Designing a minibinder against phage integration host factor

The target is a phage integration host factor, a member of a family of small proteins known for binding and bending DNA.

Target sequence: MSKDKTMNRTDVARAISQYTGYRMKDVLAILQMEDEVITQAISQGISIKNHKLWKLNIKKKPEKVAWDGISKKTFIQPEKYVVKFVPLSRLKEAIDTYNEEND

The binder is a 92-residue miniprotein that meets it with three helices.

Starting design: MSPADRVERRFEELLRRHPDDPEKQREVREVRRLHRRYAAAVRRFRAGPPSSAAIRELYRALQDLLDTLFRIALRWLRRLFSSGFGFPALRQ

The two are predicted to dock like this:
Amino acid sequence: MSKDKTMNRTDVARAISQYTGYRMKDVLAILQMEDEVITQAISQGISIKNHKLWKLNIKKKPEKVAWDGISKKTFIQPEKYVVKFVPLSRLKEAIDTYNEEND
Amino acid sequence: MSPADRVERRFEELLRRHPDDPEKQREVREVRRLHRRYAAAVRRFRAGPPSSAAIRELYRALQDLLDTLFRIALRWLRRLFSSGFGFPALRQ
């Protein structure tokens, strides 16, 4: 009974297609558009939030002096932006429910 | 035929096939409304260089649509497992 417990994108798209007006290829195209919008938003410095599930924060890492253990020299790491994934309350509550049912 | 026309035609078929399920009919009609908003936002996003406003509107429309689609799919899967039916592909 320990078969794959991961729903893949195709399984979700099939269910959506069966019960809506979408074909599977149209659902997959919508999911691809989401990828494109997120990528475009990040490239423009726009943070993305999926309501109470997760967010992608753009954080600025300041310039700092760092140690290179290979060259044994200090160097300057320039100021740069990074993306951080932050799980939010809906995911935290969901895993709490799973933990309770498997306690 | 455009994707929007296919979606609208399929919604009309689904509404006819589920006359006694008002939650399903409400969700199908909401999906159609969300699709039209999404399609309009895609057109604006692609009409020129993507502005912050166009990006935000498309993402909002897309998230509202996807949230609804995932709810429908999850509810259907729960009905399938609640009927005592094993996952058909795994039991074949």
């Amino acid at each position: 009974m320990s078969k794959d417990k991961t729903m893949n994108r195709t399984d979700v798209a099939r269910a959506i297609s069966q019960y809506t007006g979408y074909r599977m290829k149209d659902v997959l195209a919508i999911l691809q558009m989401e990828d494109e919008v997120i990528t475009q938003a990040i490239s423009q410095g726009i943070s993305i939030k999926n309501h109470k599930l997760w967010k992608l924060n753009i954080k600025k890492k300041p310039e700092k002096v760092a140690w290179d253990g290979i060259s044994k020299k200090t160097f300057i790491q320039p100021e740069k932006y990074v993306v951080k994934f932050v799980p939010l309350s809906r995911l935290k509550e969901a895993i709490d429910t799973y933990n309770e049912e498997n306690d | 035929m455009s994707p929007a026309d296919r979606v609208e035609r399929r919604f009309e078929e689904l509404l006819r096939r589920h006359p006694d399920d008002p939650e399903k009919q409400r969700e199908v009609r909401e999906v159609r409304r969300l699709h039209r908003r999404y399609a309009a936002a895609v057109r604006r996003f692609r009409a020129g260089p993507p502005s912050s406003a166009a990006i935000r509107e498309l993402y909002r429309a897309l998230q509202d649509l996807l949230d609804t689609l995932f709810r429908i799919a999850l509810r259907w899967l729960r009905r399938l497992f609640s009927s005592g039916f094993g996952f058909p592909a795994l039991r074949q």

The site is mostly helical. It includes the target's V12, I16 and Y19, a loop from T20 to R23, a helix bearing I30, M33, E34, E36, V37, Q40 and Q44, and an adjoining stretch from I46 to N50. All structures and binding effects described here come from computation, not from measurement.

Each variant is made from the working design, the best so far, and is compared with it. Edits always name binder residues, and the residues they touch belong to the target.

1. What happens with R6→G, L58→R and L62→N? R6, in helix 1, lies against the target's R23 and forms a salt bridge with D26, while in helix 3, L58 touches M33 and V37 and L62 touches M33 and E34. Predicted affinity is far lower, and the variant is dropped. No reliable bound structure emerges. Putting charged and polar groups against a greasy patch probably costs packing, though glycine also removes the salt bridge.

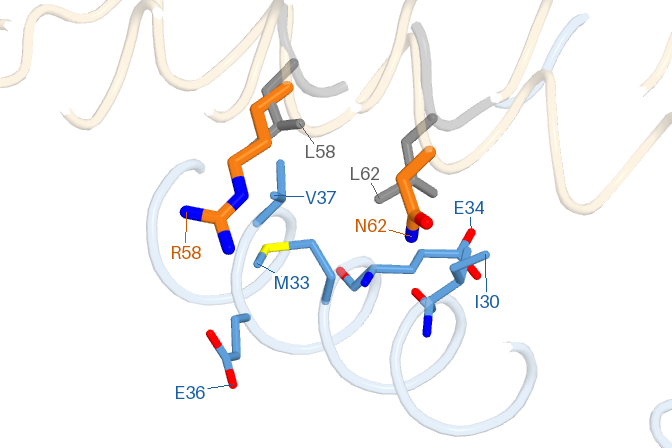
L62→N and L58→R are laid onto the starting pose near the target's M33, E34 and V37, with old side chains gray, new ones orange and target residues blue. Here and below, any dashes link polar atoms that lie close in one sampled model; some don't hold up in repeat predictions, and the text doesn't count them.

2. How do R6→L, L65→K and L90→A fare? R6 pairs with the target's D26, L65 in helix 3 rests on Y22 and I30, and L90, near the binder's end, has no lasting contact. The edits are expected to reduce affinity sharply and are not kept. The placement of the binder becomes uncertain. Lysine may be too polar to sit against I30, and leucine cannot make a salt bridge.

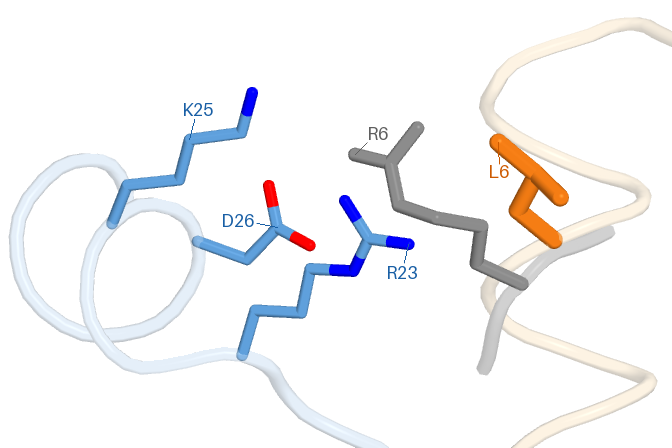
R6→L is laid onto the starting pose beside the target's R23, K25 and D26.

3. What follows from V7→Q, Y38→F and W76→F? V7 in helix 1 touches the target's Y22, Y38 in helix 2 covers I30 and M33, and W76 in helix 3 meets Y19. Predicted affinity is essentially unchanged, so the starting design stays. Each new residue keeps the same partners, and the binder's R10 now touches R23. A phenyl ring seems able to do the packing at both 38 and 76.

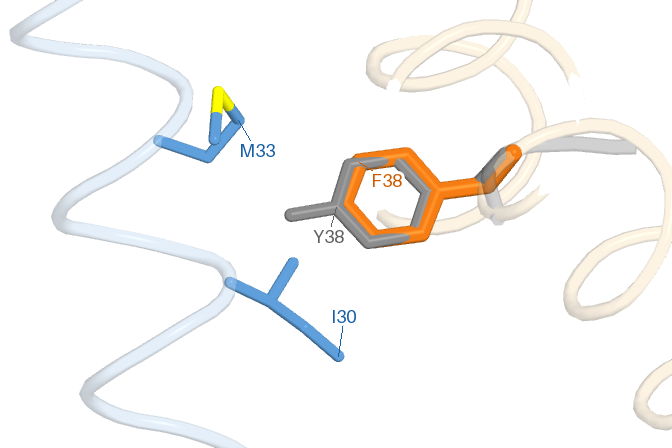
Y38→F is shown with the target's I30 and M33.

4. What is the effect of K24→A, L58→M and F70→L? K24 in helix 2 hydrogen-bonds to the backbone of the target's Y19, L58 sits on M33 and V37, and F70 in helix 3 sits on V12 and I16. This variant has much lower predicted affinity and is discarded. It cannot be placed with confidence. Alanine cannot make the lysine's hydrogen bond, and the other edits, though still hydrophobic, may fit their patches less closely.

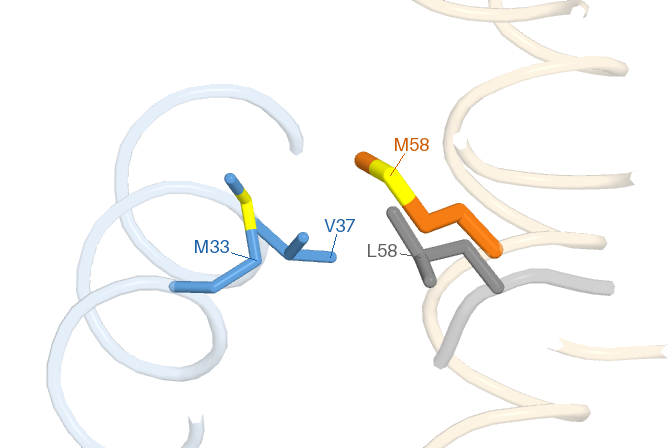
L58→M is shown with the target's M33 and V37.

5. What do F11→Y, L69→R and A73→V do? F11 in helix 1 touches the target's G21, while in helix 3, L69 nestles among I16, T20 and Y22 and A73 just grazes A15 and I16. A steep fall in affinity is predicted, and the edits are left behind. With no dependable structure to inspect, the likeliest suspect is arginine, which brings a long, charged chain into a largely nonpolar spot.

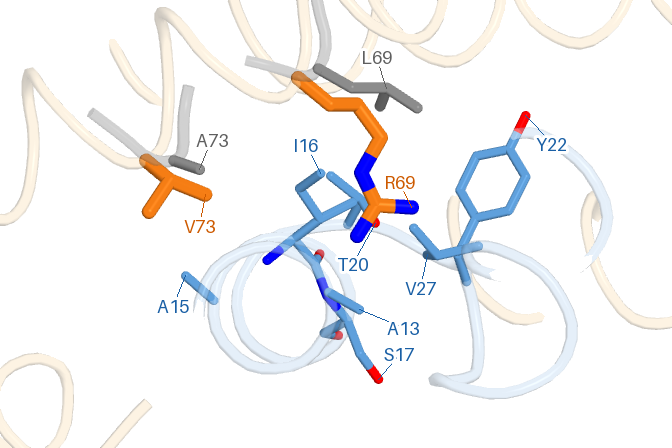
L69→R and A73→V are laid onto the starting pose near the target's A15, I16, T20 and Y22.

6. How does the binder respond to V42→L, R56→L and A73→E? V42 in helix 2 contacts the target's M33, R56 in helix 3 brushes I46, and A73 lies just within reach of A15 and I16. Predicted affinity is again far lower, and the starting design remains. The binding geometry is unresolved. Glutamate may be too large and polar beside I16, or leucine may crowd M33.

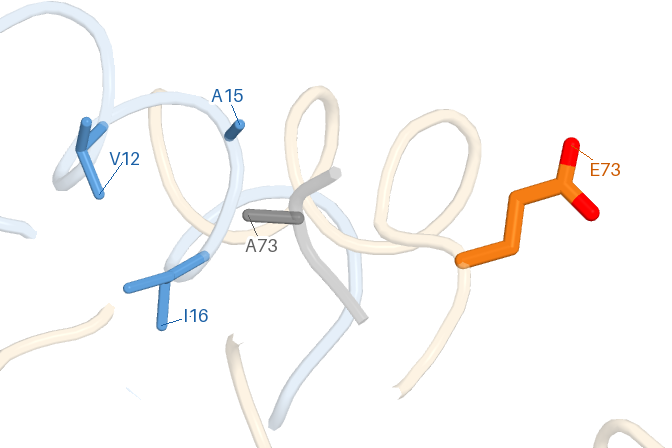
A73→E is laid onto the starting pose near the target's V12, A15 and I16.

7. What comes of R10→K, L69→F and L90→I? R10 in helix 1 touches the target's G21, L69 contacts I16, T20 and Y22, and L90 has no steady partner. These edits are expected to reduce affinity greatly and are set aside. No trustworthy complex is obtained. Each edit preserves charge or hydrophobicity, so shape may be the problem, with a rigid ring fitting poorly where leucine sat.

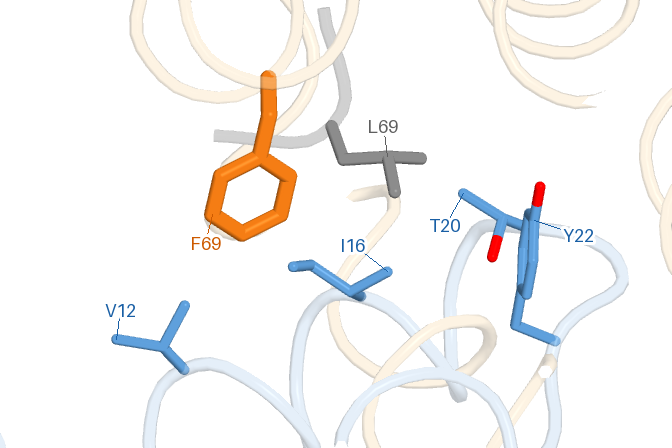
L69→F is laid onto the starting pose among the target's V12, I16, T20 and Y22.

8. What happens with F45→Y, S52→E and L62→T? F45 in helix 2 rests on the target's Q40, S52 in helix 3 skims Q44 and I46, and L62 touches M33 and E34. Together they are expected to enhance affinity, and this variant becomes the working design. Y45 keeps Q40 and both packs against and hydrogen-bonds to E36, E52 leans on I46, and T62 keeps E34 while letting go of M33. Elsewhere, the binder's V31 meets Y22 and its Y59 hydrogen-bonds to the backbone of K49. A hydroxyl facing an acidic residue plausibly helps, but the credit belongs to the set.

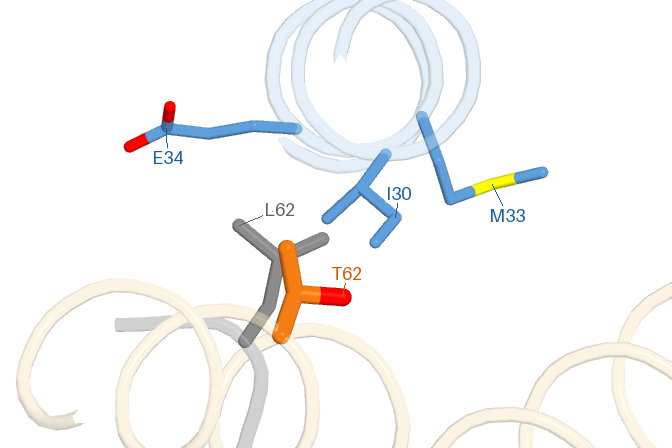
L62→T is shown with the target's I30, M33 and E34.

9. How do L14→A, K24→R and E52→L compare? In the working design, L14 in helix 1 only grazes the target's T20, K24 no longer has a steady contact, and E52 touches I46. Predicted affinity is lower, so the edits are not carried forward. A14 still grazes T20, R24 reaches Y19 and L52 stays on I46. The binder's R10, I72 and W76 gain contacts, but R6 loses R23 and its salt bridge to D26, and I55 loses Q44. Those losses may outweigh the gains, though the edited positions offer no clear explanation.

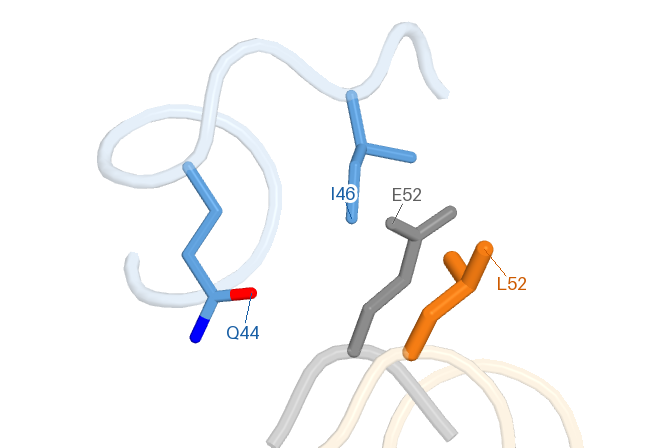
E52→L is shown with the target's Q44 and I46.

10. What results from K24→N, Y38→M and I55→L? K24 has no regular partner, Y38 covers the target's I30 and M33, and I55 in helix 3 fits against Q40, A41 and Q44. The variant is dropped, with far lower predicted affinity. Its position on the target is uncertain. Phenylalanine was tolerated at 38, so losing the ring may matter, as may moving the side-chain branch at 55.

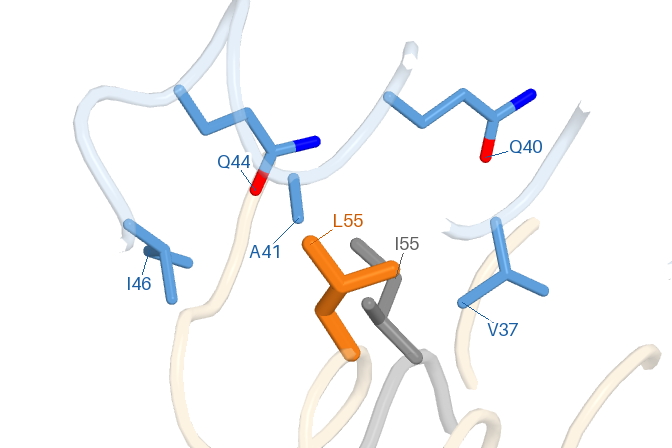
I55→L is shown with the target's V37, Q40, A41, Q44 and I46.

11. What do L14→W, V28→I and Y59→F bring? L14 grazes the target's T20, V28 in helix 2 makes no lasting contact, and Y59 in helix 3 lies on V37, I38 and I48 while hydrogen-bonding to the backbone of K49. Predicted affinity is higher, and all three edits enter the working design. W14 settles on T20 and G21, I28 still has no steady partner, and F59 keeps the hydrophobic contacts and packs against K49 without the hydrogen bond. The binder's R6 also leaves R23 and K25, which share its positive charge. Better coverage of the loop and less repulsion could both contribute.

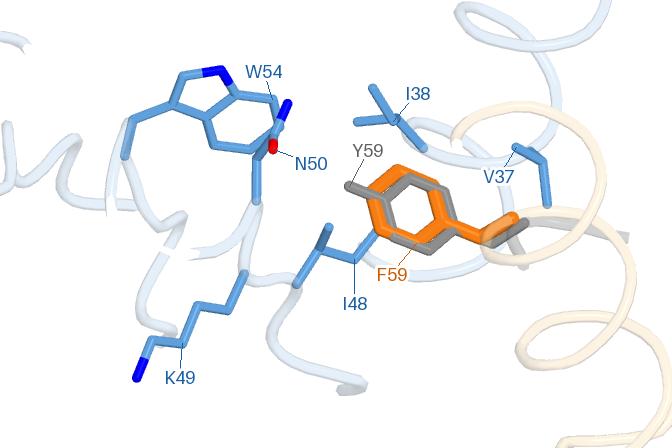
Y59→F is shown with the target's V37, I38, I48 and K49.

12. What is the effect of F59→Y, I72→Y and L77→E, all in helix 3? F59 touches the target's V37, I38, I48 and K49, I72 touches Y19 and T20, and L77 has no stable contact. A large drop in affinity is predicted, and the working design stands. The binder shifts: Y59 loses K49, neither Y72 nor E77 holds on to the target, and the binder's W14 and V31 come off the T20–Y22 loop. Since earlier working designs accommodated Y59, the bulky ring at 72 or the new charge at 77 seems a likelier cause.

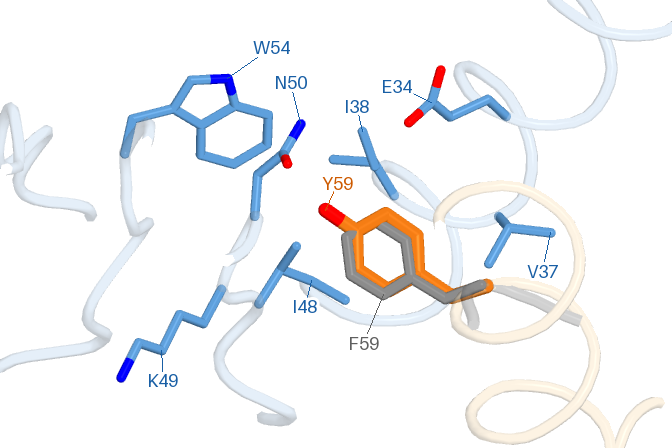
F59→Y is shown with the target's V37, I38, I48 and K49.

13. How do E52→Y, L69→F and A73→S fare? E52 touches the target's I46, L69 sits among I16, T20 and Y22, and A73 now packs against I16. The edits are expected to reduce affinity and are not kept. Y52 retains I46, but the binder moves, with F69 trading I16 for V27 and I30, and S73 merely brushing T20. The binder's F70 and R78 find new contacts while F11 loses Y22 and W14 loses T20. As suspected in variant 7, phenylalanine may not fit the space leucine fills.

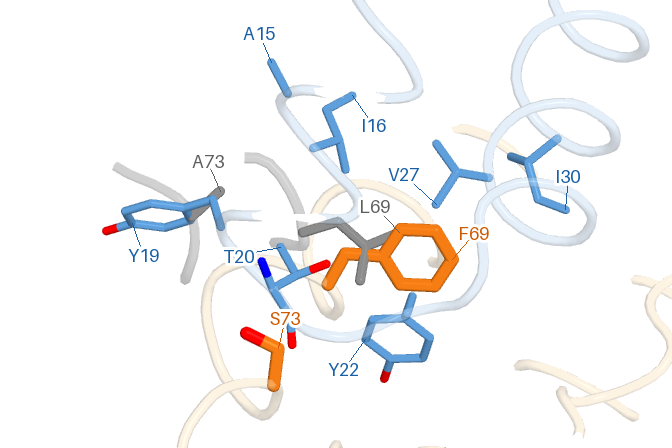
L69→F and A73→S are shown with the target's I16, T20, Y22, V27 and I30.

14. What follows from L69→E, I72→T and R91→V? L69 contacts the target's I16, T20 and Y22, I72 contacts Y19 and T20, and R91, near the binder's end, has no steady partner. Predicted affinity is much lower, and the variant is discarded. In a shifted complex, E69 keeps only T20, T72 and V91 make no lasting contact, and the binder's V31 and H35 lose Y22. Polar side chains probably cannot replace the hydrophobic packing around this loop.

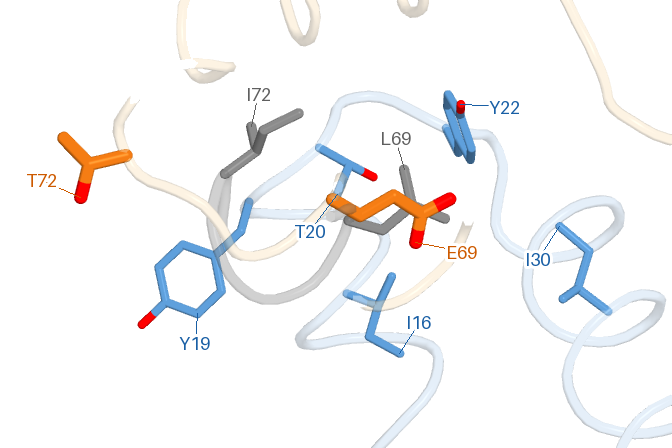
L69→E and I72→T are shown with the target's I16, Y19, T20 and Y22.

15. What happens with R46→I, I55→L and R56→I? R46 in helix 2 grazes the target's M33, I55 now spans V37, Q40, A41, Q44 and I46, and R56 grazes I46. Affinity is predicted to fall, leaving the working design in place. Neither new isoleucine holds a contact, L55 loses Q44 and I46, and the binder's Y45 parts from E36 and Q40, hydrogen bond included. Leucine may match this surface less well than isoleucine, which would also fit variant 10.

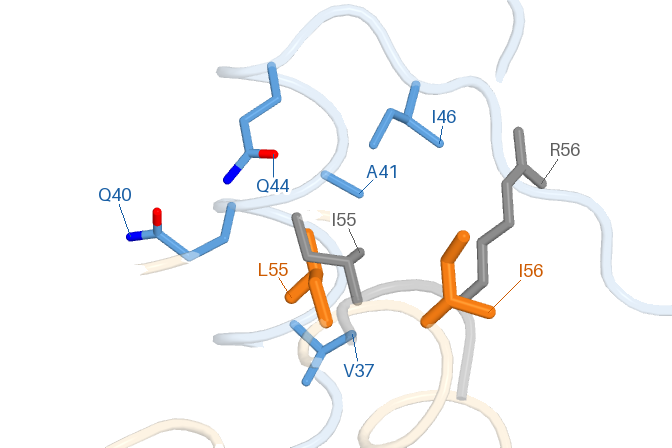
I55→L and R56→I are shown with the target's V37, Q40, A41, Q44 and I46.

16. What do I55→Y, F59→I and I72→F do? I55 reaches from the target's V37 to I46, F59 covers V37, I38, I48 and K49, and I72 rests on Y19 and T20. They are expected to reduce affinity greatly and are not adopted. Y55 loses V37, I59 loses I38 and K49, and F72 has no steady contact. The binder's Q63 gains N50, but Y45 and P50 leave Q40, and P50's backbone hydrogen bond to Q44 breaks. Rings seem too bulky at 55 and 72, and isoleucine too small at 59.

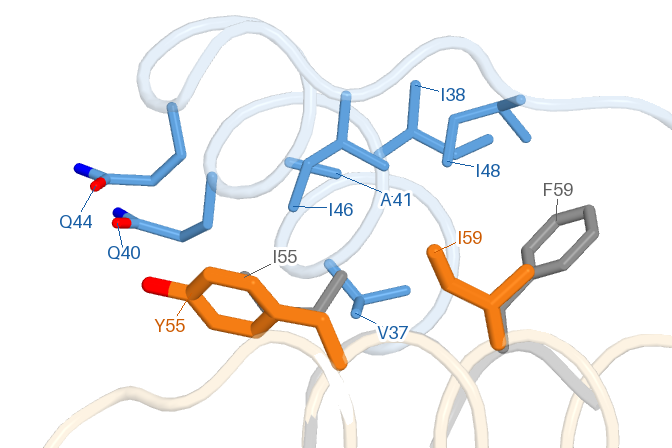
I55→Y and F59→I are shown with the target's V37, I38, Q40, Q44, I46 and I48.

The best design overall is variant 11, which carries L14→W, V28→I, F45→Y, S52→E, Y59→F and L62→T. Its predicted affinity is far higher than that of the starting design, and its interface is modelled with confidence.

Final design: MSPADRVERRFEEWLRRHPDDPEKQREIREVRRLHRRYAAAVRRYRAGPPSEAAIRELFRATQDLLDTLFRIALRWLRRLFSSGFGFPALRQ

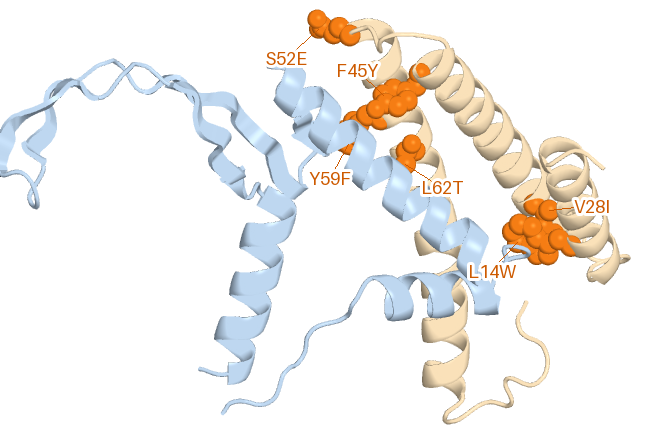
The whole final complex is shown with the target pale blue, the binder pale orange and the side chains that differ from the start as orange spheres.

What the predictions favor against this target is closely fitted hydrophobic packing, carried mainly by the binder's helix 3. That means isoleucine at 55, leucine at 58 and an aromatic ring at 59 over the target's surface from M33 to I48, and leucines at 65 and 66 on I30. Around the target's I16, Y19 and T20, they favor L69, F70, I72 and a small A73. Aromatic rings also suit position 38 over I30 and M33, 76 against Y19 and 14 on the T20–G21 loop.

Polar groups are favored where the target offers partners: the binder's H35 with Y22, Y45 with E36, Q63 with E34 and N50, and the backbone of P50 with Q44. T62 fits beside E34, and E52 beside I46.

The predictions argue against charges at 58, 65, 69 and 73, rings at 55, 69 and 72, and loss of the ring at 38, 59 or 70. Even leucine for isoleucine at 55 appears only in variants with lower predicted affinity. Because every variant combines several edits, these preferences remain inferences about each position.